User: The target is the bacterial Glc operon protein GlcG, and the binder is an 86-residue minibinder.

Target sequence: MFLITILNHMKRPLIPLIIIFTFIIINTNAQTQETMNLDWATKIADAAQEKAVNENWNVVIAILDQGGNLILLKRMDGTQIGSIEIAQLKAKTAFEFKRSTKVFEDMIKNGAVHLTTMPITAVEGGLPIFKNGDLIGAIGISGVTSAQDGIIAEAALKAVGLME

Starting binder sequence: MEKLKKFLDEFKDIVENKDQLTHREMEKIDDKFAEVMKEVNESGSKKVESLFLKLFMESIGIYDLTADKKKKLLEIIDEVREAADQ

Co-folded model of the target and the binder:
Amino acid sequence: MFLITILNHMKRPLIPLIIIFTFIIINTNAQTQETMNLDWATKIADAAQEKAVNENWNVVIAILDQGGNLILLKRMDGTQIGSIEIAQLKAKTAFEFKRSTKVFEDMIKNGAVHLTTMPITAVEGGLPIFKNGDLIGAIGISGVTSAQDGIIAEAALKAVGLME
Amino acid sequence: MEKLKKFLDEFKDIVENKDQLTHREMEKIDDKFAEVMKEVNESGSKKVESLFLKLFMESIGIYDLTADKKKKLLEIIDEVREAADQ
Repeated sequence: MFLITILNHMKRPLIPLIIIFTFIIINTNAQTQETMNLDWATKIADAAQEKAVNENWNVVIAILDQGGNLILLKRMDGTQIGSIEIAQLKAKTAFEFKRSTKVFEDMIKNGAVHLTTMPITAVEGGLPIFKNGDLIGAIGISGVTSAQDGIIAEAALKAVGLME
Repeated sequence: MEKLKKFLDEFKDIVENKDQLTHREMEKIDDKFAEVMKEVNESGSKKVESLFLKLFMESIGIYDLTADKKKKLLEIIDEVREAADQ
């Protein structure tokens, strides 16, 4: 009588708990997001650096994640110190407005001067990063002319398949 | 205001007929905004300028053209055109 009661307690609970735990693990892994992470940020930054090296340009490369937080900052040797902050500010503007910082530069050049009162970095070199229609981060480039910074940003995203 | 009116027609067509925009499509739209801004500024019309900038700001981040975004953009497009016709 006593031994049968112990065996019944040992037989009942483990199989349902194992199945539930396994299901939770599988579902968690199956729902891994295609989001920005350090691996993606490193690939993007390395592509940006490769473009800059090929052009003999020195830049700072800033990558933001899907929350708009800095995930990677890379400064090439010989880049002026002021570009450290400017690269990040370009990326922040591109992230917050989901738009190239080039358009703000061009609008101001063409007479939209009150845009200069906004808390933006209206200088080309910032791009939002989209993957499958979702904003996953931003890139900012600073160190050469704004047009050349933009060339690097675009080339980086094209090289990793995040821009056509 | 020929460039402005042409742009408004082209942008209206995009807004009515697309649900998503690529980076390249947004780049082309942004280049047109900047080009047209020069004509708008040179016109001296503060009303047209204000409404065109409202359109520009509303078009920020439109990679996904929801029904609400389309409605708002189309309303502003009509406002800009009406002001330009005066």

What site does the binder occupy?

Expert: It covers a GlcG helix bearing V103, F104, D106, M107 and N110, the neighboring loop with F97, K98 and R99, and a strand with P128 and F130. The binder meets these with helix 2, helix 3 and the loop that follows. All structures and outcomes here are computed predictions, plausible but untested by experiment.

User: What happens in the first round, with D30->P/K38->E in the binder?

Expert: The pair is predicted to weaken binding greatly. On helix 2, D30 forms a salt bridge with target R99 and rests against V103, whereas proline keeps only the V103 contact. Position 38 touches target N110 either way. The lost bridge and proline's strain on a helix are likely causes, but neither substitution is isolated. The starting design stays.

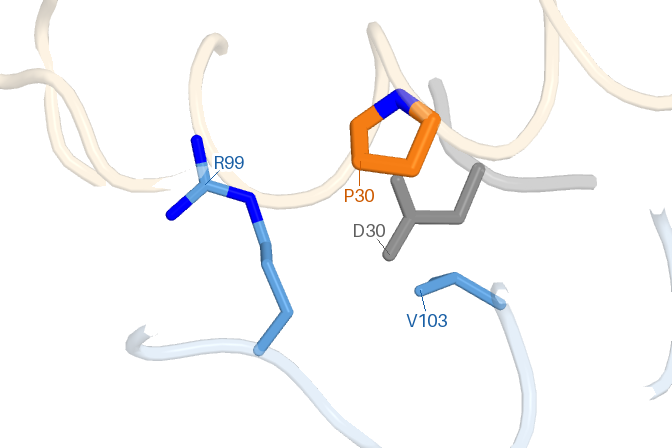
D30->P beside target R99 and V103, with the old side chain gray, the new one orange and target residues blue. Throughout, dashed lines are the polar contacts of just the one model drawn; a bond that most other predictions lack is treated as absent in the text.

User: What about I62->G?

Expert: I62->G is predicted to improve binding and is carried forward. The isoleucine, in the binder's loop, has no lasting target contact, while glycine grazes target F97 and K98. Binder M26 also gains contact with target R99, though binder H23 loses target F130. Glycine may let the loop settle more comfortably.

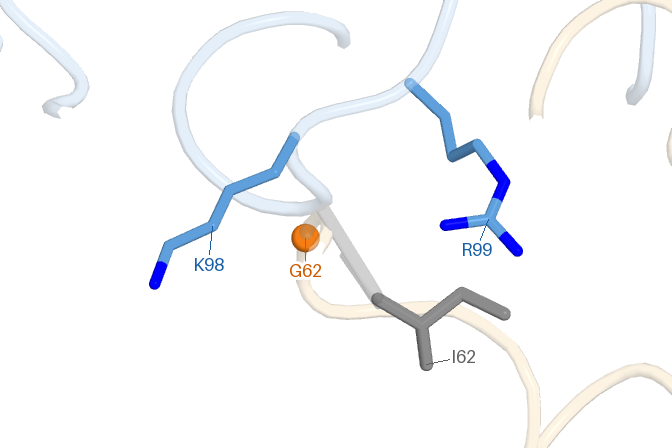
I62->G with target K98 and R99.

User: How does A34->S/F52->L compare with that design?

Expert: It is predicted to destabilize the complex severely. On helix 2, serine keeps alanine's backbone hydrogen bond to target N110 but no longer rests against D106. On helix 3, leucine loses phenylalanine's faint contact with target M107. The backbone hydrogen bond between binder G61 and target F97 also disappears. The fit seems to loosen, and either substitution could be responsible.

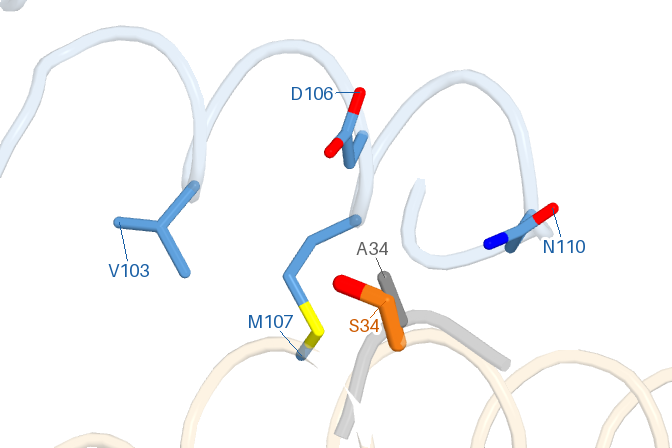
A34->S with target V103, D106, M107 and N110.

User: And D30->N/M57->Q?

Expert: Together they are predicted to impair binding sharply. Asparagine still lies against target R99 and V103, but a hydrogen bond replaces the salt bridge to R99. On helix 3, methionine's packing against target M118 gives way to glutamine's glancing contact with L115 and M118. Losing the charge, the nonpolar packing or both could explain the result.

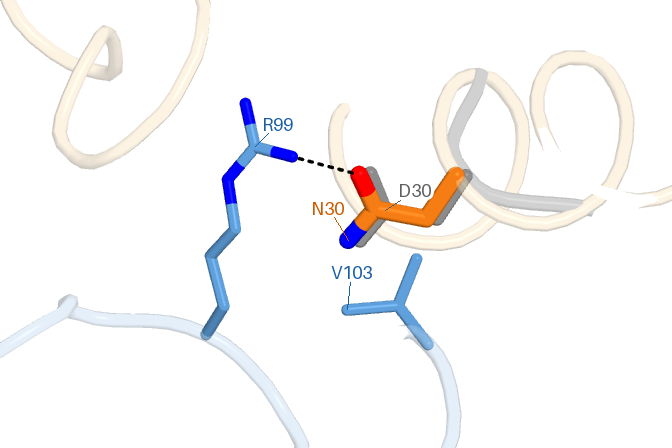
D30->N with target R99 and V103.

User: What does M37->S do?

Expert: This substitution alone is predicted to weaken binding greatly. From helix 2, M37 spreads across target M107, N110, G111 and A112, while serine reaches only M107. Binder N41 gains a hydrogen bond to the backbone of target N110, but that apparently cannot replace the long nonpolar side chain.

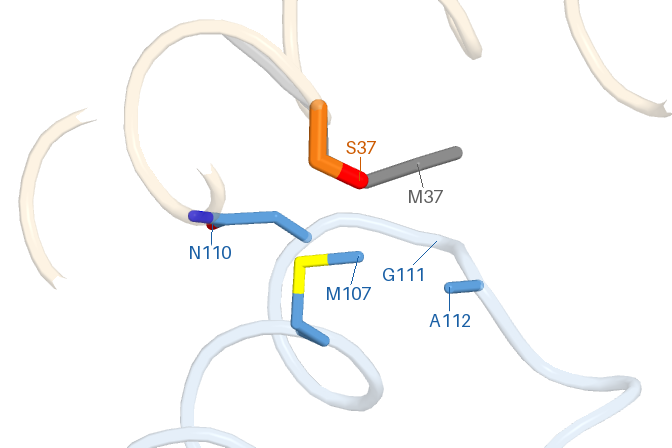
M37->S with target M107, N110, G111 and A112.

User: What about the combination A34->Y/M37->S?

Expert: It too is predicted to impair binding severely, relative to the best design so far. Tyrosine keeps alanine's contacts and adds packing against target N110. Serine touches target M107 and hydrogen-bonds to N110, but leaves G111 and A112 uncovered. The missing methionine probably still matters, so this round says little about tyrosine itself.

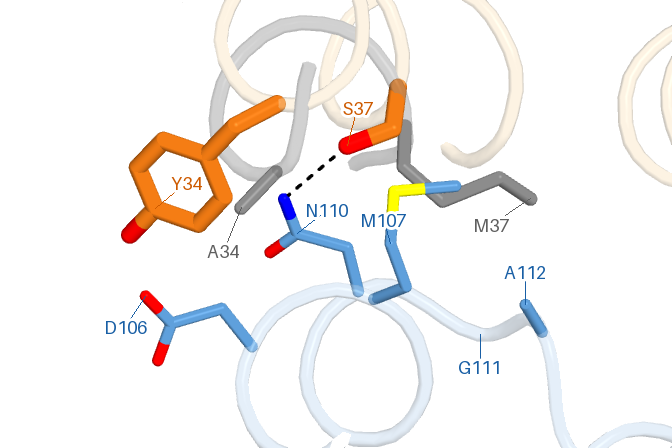
A34->Y/M37->S with target D106, M107, N110, G111 and A112.

User: How does M37->R/N41->D fare?

Expert: The pair is predicted to destabilize the complex greatly. Arginine covers the same target residues as methionine and adds a hydrogen bond to the backbone of G111. Further along helix 2, aspartate only brushes target N110 and G111, where asparagine sits against G111. The contacts hardly explain so large a loss, though placing charges on this uncharged patch may be costly.

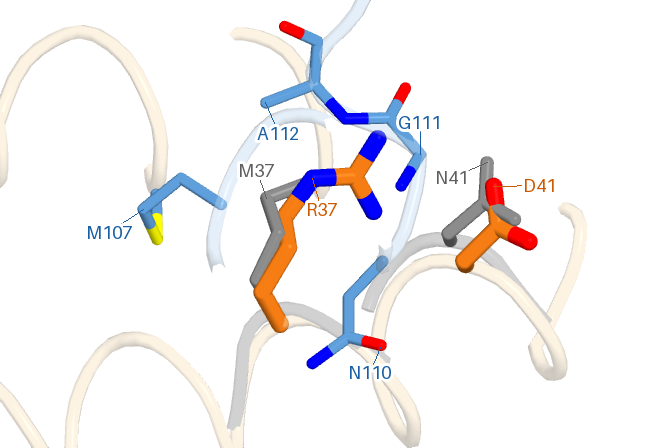
M37->R/N41->D with target M107, N110, G111 and A112.

User: What comes of D30->E?

Expert: D30->E is predicted to weaken binding, though less than the earlier pairs involving this position. Glutamate preserves both the salt bridge to target R99 and the packing against R99 and V103, so the contacts give no clear reason. Perhaps the shorter aspartate suits the spacing better.

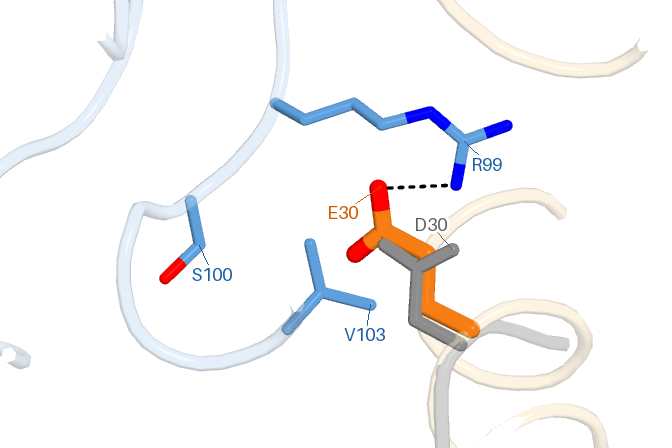
D30->E with target R99, S100 and V103.

User: And I60->S?

Expert: I60->S is predicted to strengthen binding, and it joins I62->G in the best design so far. In the binder's loop, isoleucine lies against target F97, R99 and F104, whereas serine hydrogen-bonds to R99. Its neighbors adjust: binder F56 gains packing and a backbone hydrogen bond with R99, which binder S59 and M26 release, and binder M57 reaches target F97. A small polar residue may let helix 3 sit better around the arginine.

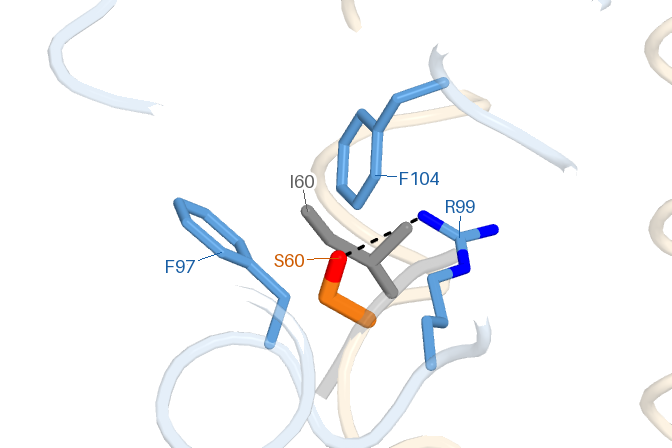
I60->S with target F97, R99 and F104.

User: What does M57->F do on that background?

Expert: It is predicted to leave binding about the same and is not kept. Methionine touches target F97 and M118, and phenylalanine extends this to F104 and L115. The ring suits these nonpolar neighbors chemically, yet the broader contact brings no evident benefit.

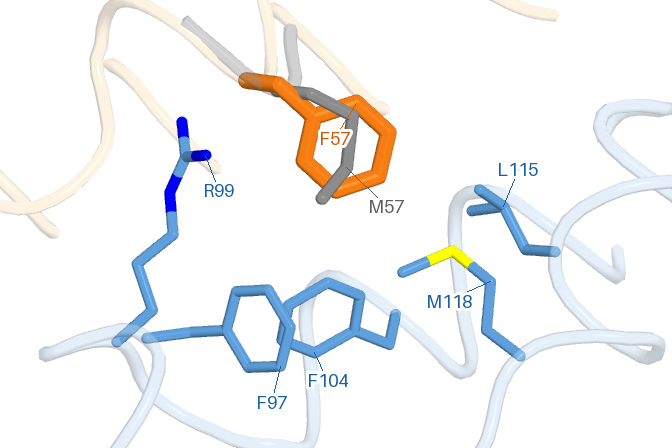
M57->F with target F97, R99, F104, L115 and M118.

User: How about E27->L/D64->K?

Expert: This pair is predicted to stabilize the complex, and both substitutions are carried forward. On helix 2, E27 sits near the similarly charged target E154, while leucine removes that pairing and rests against target M163. In the loop, D64 has no stable partner, while lysine forms a salt bridge with target D134. Binder H23 also gains contact with target P128 and F130. Less repulsion and a new attraction may both help, but their shares cannot be separated.

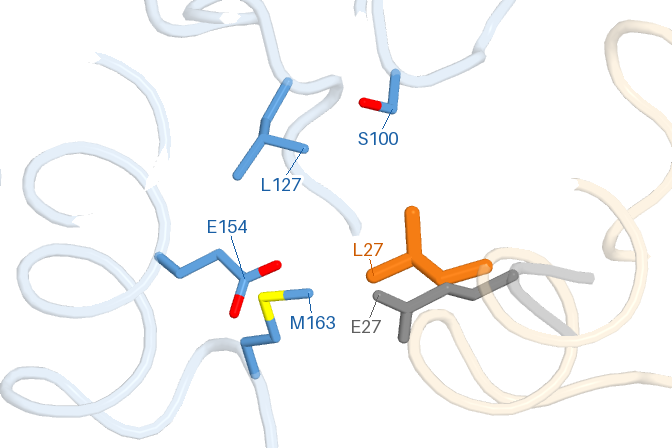
E27->L with target S100, L127, E154 and M163.

User: What happens with M37->D?

Expert: M37->D is predicted to impair binding severely. Methionine here contacts target M107, N110 and A112, and aspartate retains only M107. As with serine, a short polar side chain seems unable to cover the patch, and the charge may add a penalty.

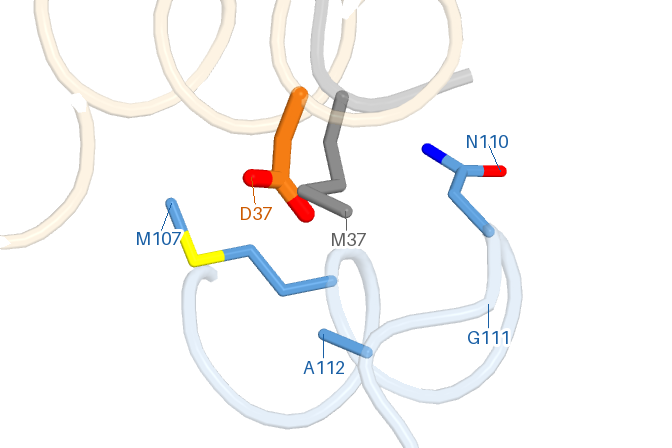
M37->D with target M107, N110, G111 and A112.

User: And K38->S?

Expert: Predicted binding is essentially unchanged, so lysine stays. On helix 2, lysine leans against target N110, and serine hydrogen-bonds to it instead. The two interactions may be of similar worth.

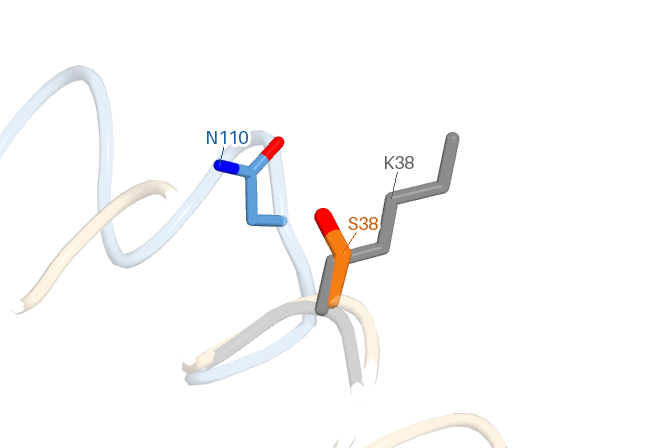
K38->S with target N110.

User: What does N41->F do?

Expert: It is predicted to make little difference to the stability of the complex and is not adopted. Asparagine and phenylalanine both lie against target G111, so the larger ring finds no new partner. Elsewhere, binder Y63 gains contact with target G133, to no apparent advantage.

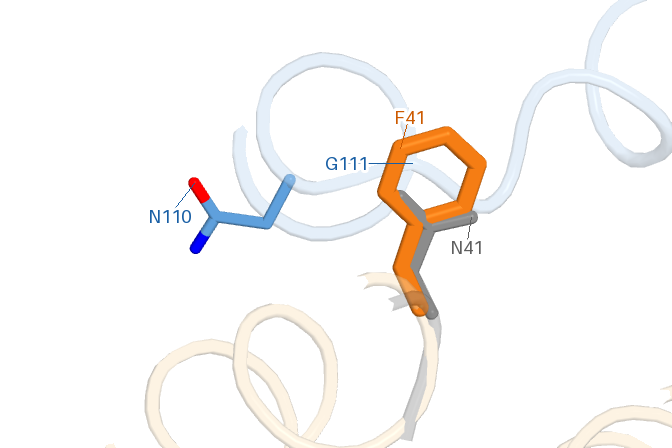
N41->F with target N110 and G111.

User: What about M57->F now that E27->L/D64->K is present?

Expert: Again, binding is predicted to stay about level, and methionine remains. The ring adds target F104 and L115 to methionine's contacts with F97 and M118. Binder Y63 reaches target G133, while binder G61 loses its backbone hydrogen bond to target F97. On both backgrounds, the extra bulk appears merely tolerated.

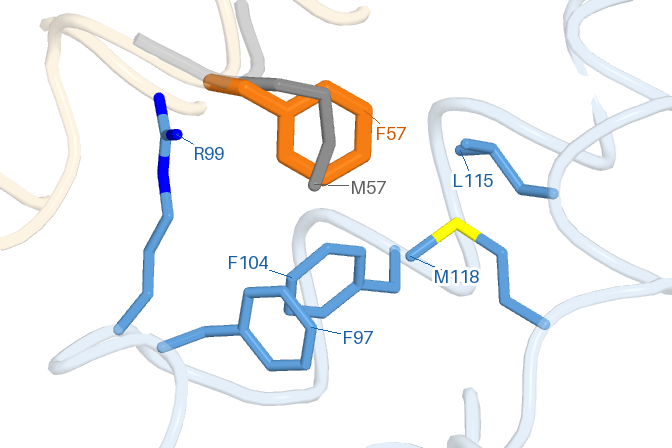
M57->F with target F97, R99, F104, L115 and M118.

User: Which design is best overall?

Expert: The design carrying E27->L/I60->S/I62->G/D64->K. Together these substitutions are predicted to strengthen binding greatly over the start, and the interface is modelled with confidence.

Final binder sequence: MEKLKKFLDEFKDIVENKDQLTHREMLKIDDKFAEVMKEVNESGSKKVESLFLKLFMESSGGYKLTADKKKKLLEIIDEVREAADQ

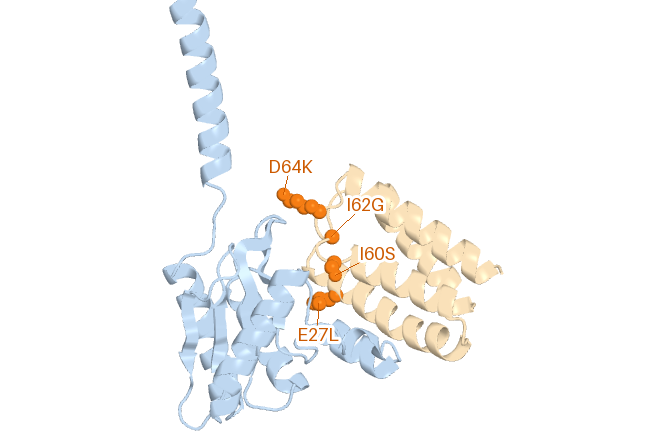
The whole final complex, with the target pale blue, the binder pale orange and side chains that differ from the start as orange spheres.

User: What does this target want from a binder?

Expert: On helix 2, the predictions favor a long, uncharged methionine at 37 across target M107, N110 and A112, and aspartate at 30 paired with target R99. On helix 3, F56 lies against target R99, V103, F104 and M107, though no round tests it, and position 57 accepts either methionine or phenylalanine.

In the binder's loop, they favor small residues: serine at 60 to hydrogen-bond with target R99, and glycine at 62. Leucine at 27 near target M163 and lysine at 64 opposite target D134 are favored as a pair. Binder positions 38 and 41 tolerate serine and phenylalanine, respectively.

The predictions argue against short polar or charged residues at binder position 37, and against replacing D30, even with glutamate. They also disfavor A34->S/F52->L as a combination. Extra contacts alone are no assurance of stronger predicted binding.